Antibody Fv variants against an Mrr-like N-terminal domain protein

The target is the restriction system protein Mrr-like N-terminal domain-containing protein from Actinomycetota.

Target sequence: MSRRDLVHILDALWTASGGRPNVGMSVSDLDIAIGRGRRDMRTPLNLQSLNEDGRAAPLPDGTWALTPAGIDWLKQDRELSDR

Starting Fv, numbered sequentially along each chain: VH: QVQLVQSGAEVKKPGSSVKVSCKASGGIFSDYMFNWVRQAPGQGLEWMGGIIIGVDMTRYAQKFQGRVTITADKSTSTAYMELSSLRSEDTAVYYCARHPLPDEPNDEDEEVWGQGTTVTVSS VL: QSVLTQPPSASGTPGQRVTISCSGSSSNIGNTFVNWYQQLPGTAPKLLIYDDNKRPSGVPDRFSGSKSGTSASLAISGLQSEDEADYYCAAIDLSLWALVFGGGIKLTVL

The two are predicted to dock like this:
Amino acid sequence: MSRRDLVHILDALWTASGGRPNVGMSVSDLDIAIGRGRRDMRTPLNLQSLNEDGRAAPLPDGTWALTPAGIDWLKQDRELSDR
Amino acid sequence: QVQLVQSGAEVKKPGSSVKVSCKASGGIFSDYMFNWVRQAPGQGLEWMGGIIIGVDMTRYAQKFQGRVTITADKSTSTAYMELSSLRSEDTAVYYCARHPLPDEPNDEDEEVWGQGTTVTVSS
Amino acid sequence: QSVLTQPPSASGTPGQRVTISCSGSSSNIGNTFVNWYQQLPGTAPKLLIYDDNKRPSGVPDRFSGSKSGTSASLAISGLQSEDEADYYCAAIDLSLWALVFGGGIKLTVL
């Protein structure tokens, strides 16, 4: 999937957590936050990609959260995009 | 409206393969997810896998991993599911279904199912 | 065994309200949207409810969906004889990375 889609998911997780690790968001709530329908597997597949990159991880309750590496990556991405 | 027309019924021997086609007509094929779902006689619905057209991203149910291949041909607007090493328990009706895109501007019912393809595996 | 659990059958009389249940877990219903399908004998499944509680165009408002915790329900009010069918719940399961269905429930209208 595209870089924009992955960043959009990370931004939504950041907003829900206040930029903290291990604060989870359900996939259905994540789909609502990013404006996606829930009839396909695009968000699950993007989360799998983010998990493989170490930027997001599932919690025991089945929600998804930023990792410390994902937080750091997103901070860097925002600094480059801002100027 | 898109219509999904599947290939005809097939009778197969154990150990052989089957390839079912699902042709989209009267609508859009690209950038949708197409799922394959089967139903054995008297049984429930079972997801086999799916493909997101345009990016060639596929996903298979673990039960079928290694036996199922899902592909698409954009030039003919046709999705395919091939199941190999057939067994008698693979006797089922095989459905394709098109799922709507997340960001579609209208809310019309876009989920469409094919008519089903009966595959019978017997010696 | 189905990942999502439904009773095998239910019944009701015309005009009554029937509730059909679906039980899952935090890896599916608890954290992903639920869809409901109606299947008339000899036909392909038809989407009745998506995203927990939304109806596609053409589905009567006497069909409604709801979710609480890891369980989902389909309610059918004003039951009609043509509602006699099999009903399936479905959701994405995040531990299997798969679409999962309930075992189906046969609704008989008496």

All structures and binding outcomes here are computed predictions, with no experimental support.

Design 1. VL F33G makes predicted binding weaker than in the starting Fv. The mutation strips an aromatic ring from CDR-L1. Neither Fv docks reliably, so contacts cannot explain the decline, and the start remains the current lead.

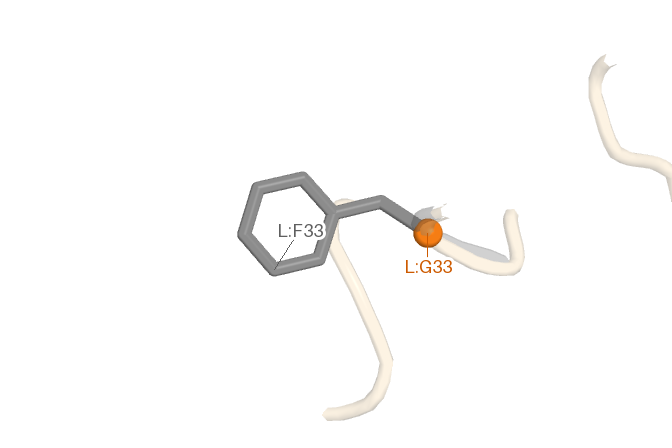
VL F33G, with the old side chain (gray) overlaid on the new (orange) and no target residue (blue in close-ups) near enough to draw. Here and below, any dashes link polar atoms that lie close in one sampled model; the text counts only contacts that most of the models share.

Design 2. The binder bearing VH E111K is predicted to engage the target less tightly than the current lead does. This reverses a charge in CDR-H3, but both poses are too uncertain to assign it a partner.

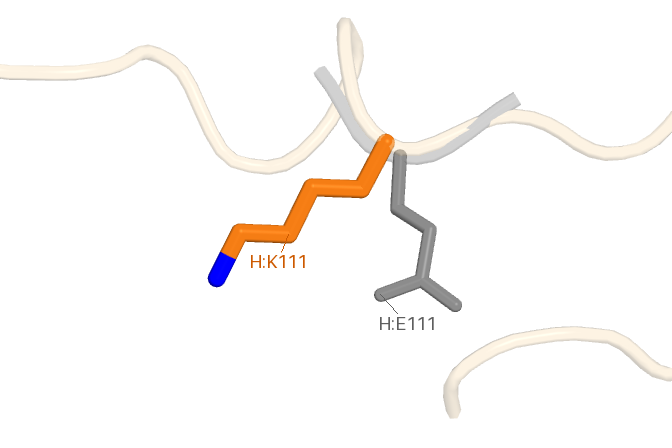
VH E111K, with the old binder overlaid on the new pose and no target residue in range.

Design 3. VL N31T + VL F33W destabilizes the modelled complex. CDR-L1 takes on a branched hydroxyl side chain and a larger ring. Docking stays unresolved, and their effects cannot be separated.

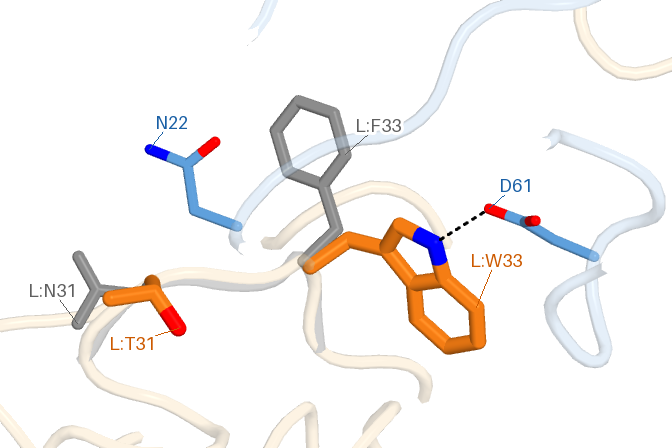
VL N31T + VL F33W in overlay, with target N22 and D61.

Design 4. Predicted binding after VL W97N is reduced. A small amide replaces the indole in CDR-L3, with no dependable pose to show why that matters.

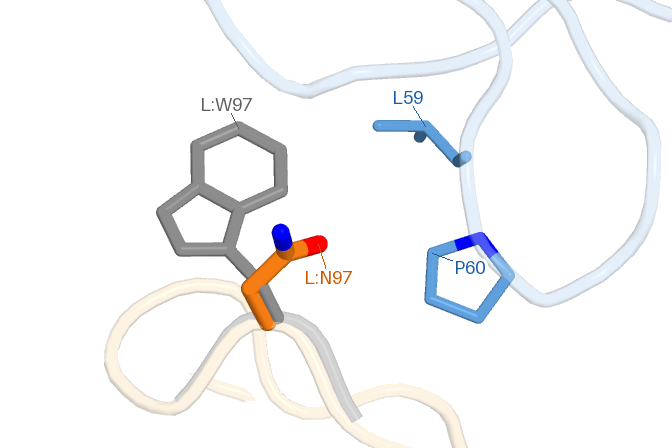
VL W97N in overlay, with target L59 and P60.

Design 5. VL F33Y makes computed binding weaker. It adds only a hydroxyl to the CDR-L1 ring, and the uncertain docking offers no explanation. The start is still the current lead.

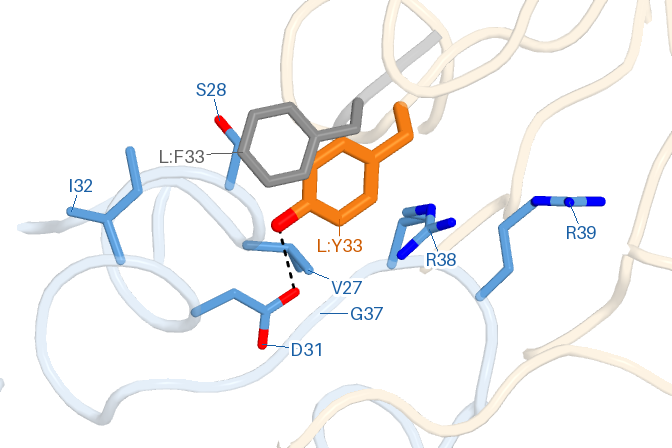
VL F33Y with target residues including S28, D31, I32 and G37.

Design 6. The binder bearing VH M33D is predicted to engage the target far more tightly than the current lead does. The Fv now adopts a well-defined pose, although VH D33 in CDR-H1 only grazes target M41. That contact hardly explains the gain. Possibly a short acidic side chain suits this arginine-rich site, or the longer methionine obstructs docking. This design becomes the current lead.

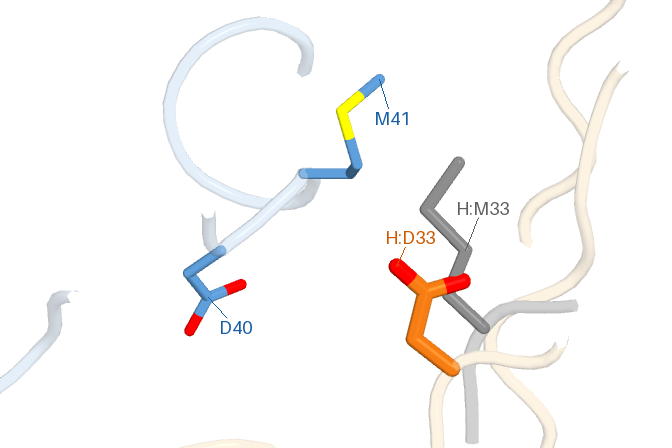
VH M33D with target D40 and M41.

Design 7. VH D103R + VL W97A greatly destabilizes the modelled complex. In the current lead, VH D103 in CDR-H3 forms a salt bridge with target R42, while lying near the like-charged target D40. VL W97 rests against target P44, Q48 and W64. The variant no longer docks reliably. Repulsion between arginines, lost aromatic packing or both may be responsible.

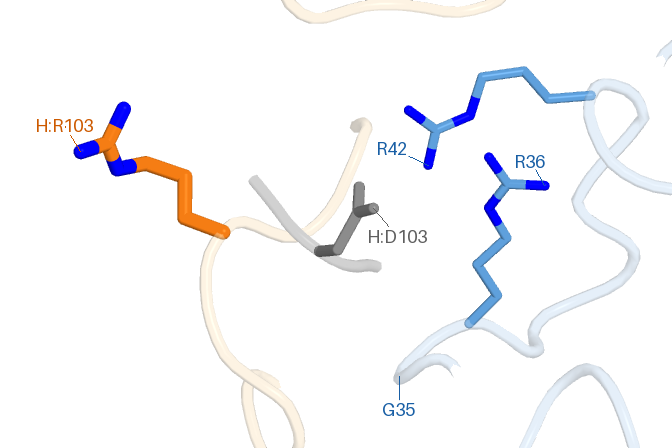
VH D103R laid onto the earlier pose, with target G35, R36 and R42.

Design 8. Predicted binding after VL N31S + VL F33M is sharply reduced. In the current lead, VL N31 packs against target S26 and G62, pairs backbone to backbone with target V27 and S28, and hydrogen-bonds to the backbone of target D61 and G62. VL F33 lies against target S28, I32 and G37. With both replaced, the pose becomes uncertain. Serine may lack the amide's reach, and methionine may substitute poorly for a flat ring.

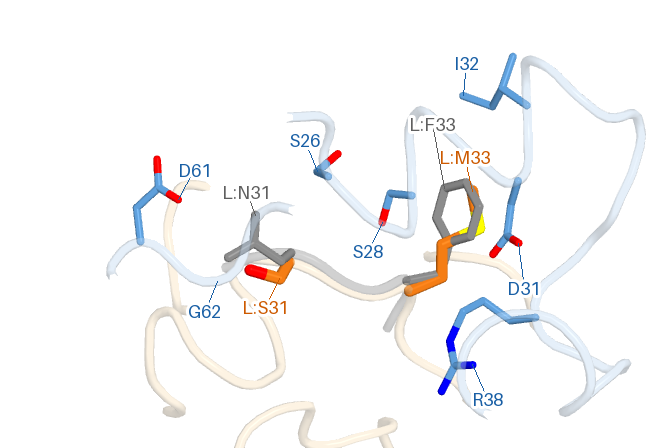
VL N31S + VL F33M with target residues including S26, S28, I32, D61 and G62.

Design 9. VL S26N + VL W97G makes predicted binding much weaker. VL S26 in CDR-L1 only brushes target P60, D61 and G62, whereas glycine removes the whole VL W97 side chain that meets target P44, Q48 and W64. No clear pose survives. The resemblance to design 7 suggests that very small residues fit poorly at VL 97, though neither design isolates that change.

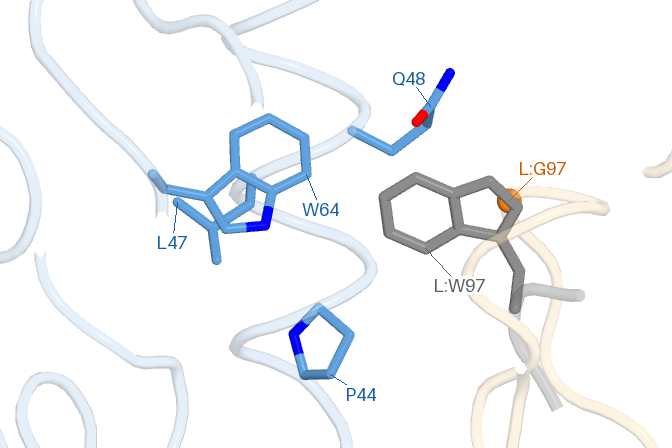
VL W97G with target P44, L47, Q48 and W64.

Design 10. The binder bearing VL L99I is expected to engage the target far less tightly than the current lead does. Leucine at this CDR-L3 position packs against target R39, which isoleucine scarcely reaches. VH P102 also loses its packing with target G37, and VL N31 its hydrogen bond to the target G62 backbone. Branching next to the backbone may shift the loop and unsettle its neighbours.

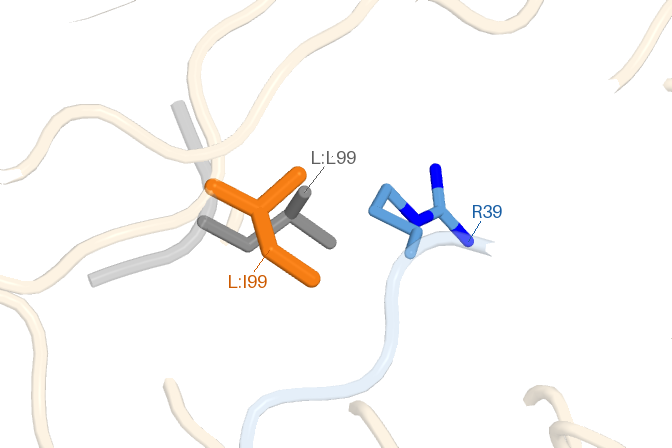
VL L99I with target R39.

Design 11. VH D103T + VL F33W strongly destabilizes the predicted complex. VH T103 gives up the salt bridge to target R42 and only skims target R38. VL W33 keeps target S28 and I32, loses target G37, and gains packing and a hydrogen bond with target D31. The bond from VL N31 to the target G62 backbone disappears. The larger ring may displace CDR-L1, but either mutation could account for the decline.

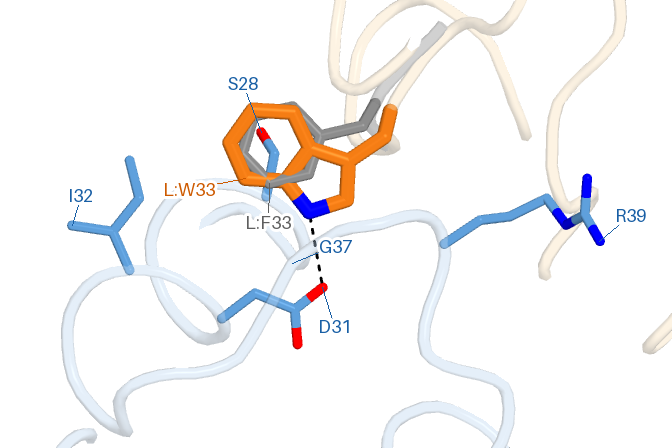
VL F33W with target S28, D31, I32, G37 and R39.

Design 12. Computed binding after VH E110L + VL I92L is reduced. VH 110 in CDR-H3 has marginal contact with target R38 either way. In CDR-L3, VL L92 keeps target M41 and P44 but releases target R39. New packing joins VH L101, VH P105 and VL L99 to target D40, G35 and M41, respectively, while VH R59 loses target L45 and VH P102 loses target R36 and G37. The gains apparently fail to offset the losses, and design 6 remains the current lead.

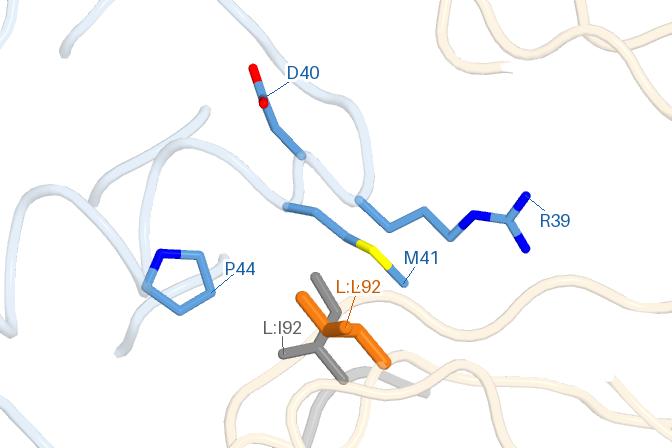
VL I92L with target R39, D40, M41 and P44.

Design 13. VH V55E + VL W97V makes predicted binding stronger. In CDR-H2, VH V55 has no consistent partner, and the glutamate sits near the like-charged target D5. Of the tryptophan's contacts, VL V97 keeps only target Q48. VH P102 loses target G37 and D40, and VL N31 loses its bond to the target G62 backbone. These contacts do not explain the improvement, although valine may retain useful nonpolar bulk that asparagine, alanine and glycine lack. Both mutations join the current lead.

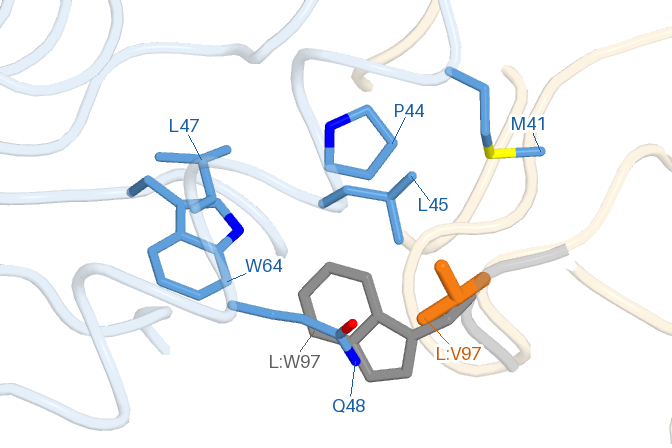
VL W97V with target residues including P44, L45, Q48 and W64.

Design 14. The binder bearing VH D103Q + VL L99G is predicted to engage the target more tightly than the current lead does. In that lead, VH D103 no longer forms its salt bridge and merely grazes target G35; glutamine lightly touches target R42. VL G99 keeps only faint contact with target R39, and the salt bridge from VH E111 to that arginine is lost. However, VH P102 gains packing with target R38 and D40, and VL N31 recovers its bond to target G62. Glycine, unlike isoleucine, may let the loops settle, though neither mutation is tested alone. Both are carried forward.

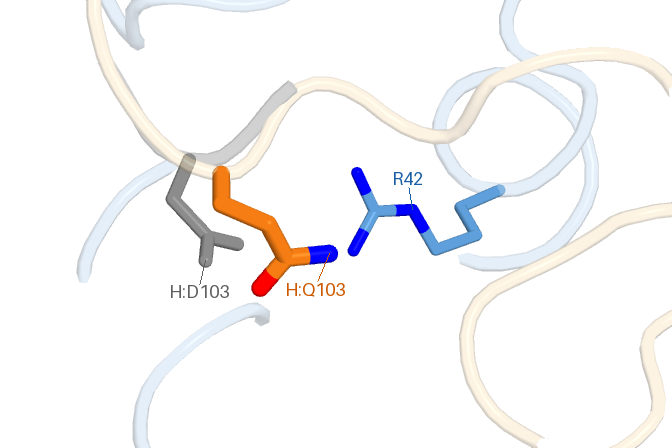
VH D103Q with target R42.

Design 15. VH P105N leaves the predicted stability of the complex about unchanged. The CDR-H3 proline only brushes target G35, and asparagine finds no lasting partner. A backbone hydrogen bond between VH D107 and target R38 disappears at little apparent cost. The position seems peripheral, and the mutation is not kept.

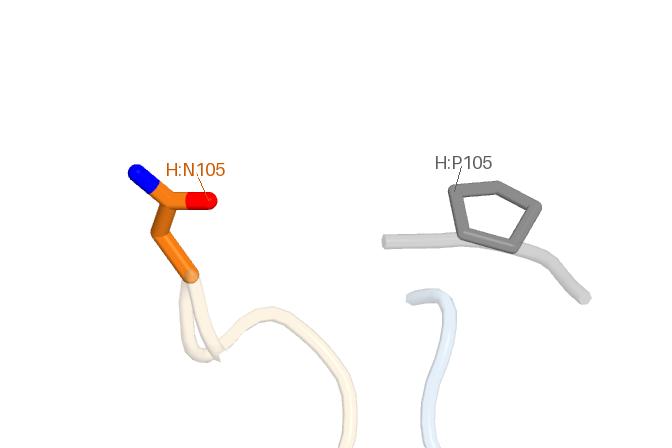
VH P105N, with the old binder overlaid on the new pose and no target residue in range.

The best of the series is design 14, which carries VH M33D + VH V55E + VH D103Q + VL W97V + VL L99G. Its interface is confidently modelled, and its predicted binding is far stronger than the start's.

Final sequence: VH: QVQLVQSGAEVKKPGSSVKVSCKASGGIFSDYDFNWVRQAPGQGLEWMGGIIIGEDMTRYAQKFQGRVTITADKSTSTAYMELSSLRSEDTAVYYCARHPLPQEPNDEDEEVWGQGTTVTVSS VL: QSVLTQPPSASGTPGQRVTISCSGSSSNIGNTFVNWYQQLPGTAPKLLIYDDNKRPSGVPDRFSGSKSGTSASLAISGLQSEDEADYYCAAIDLSLVAGVFGGGIKLTVL

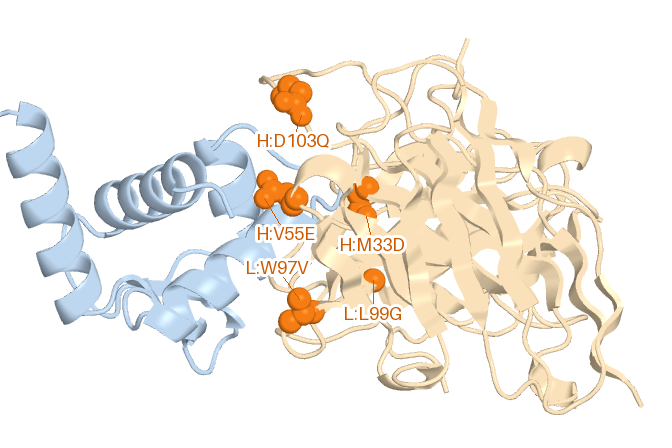
The whole final complex, with the target pale blue, the binder pale orange and side chains that differ from the start as orange spheres.

The predictions favor a binder that surrounds the target's arginine-rich loop, R36 to D40. VH P100 and VH P102 pack against it, while VH D107, VH D109 and VL D51 make backbone-mediated hydrogen bonds with target R38. VL Y50 also lies against that arginine, and VL N35, VL Y37 and VL I92 hold target R39. Beside the loop, the helical patch of target M41, R42, P44 and L45 takes mostly nonpolar side chains: VH I52, VH M57, VH L101, VL I92 and VL V97, joined by VH R59. Around target S26 to I32, the favored partners are asparagine at VL 31, phenylalanine at VL 33 and leucine at VL 94.

The clearest single preference is aspartate over methionine at VH 33. Glutamate at VH 55 with valine at VL 97, and glutamine at VH 103 with glycine at VL 99, are supported only as pairs. The predictions disfavor glycine or tyrosine at VL 33, asparagine at VL 97, isoleucine at VL 99 and lysine at VH 111. Paired mutations also argue, less directly, against replacing VL N31, shrinking VL 97 to alanine or glycine, or placing arginine or threonine at VH 103.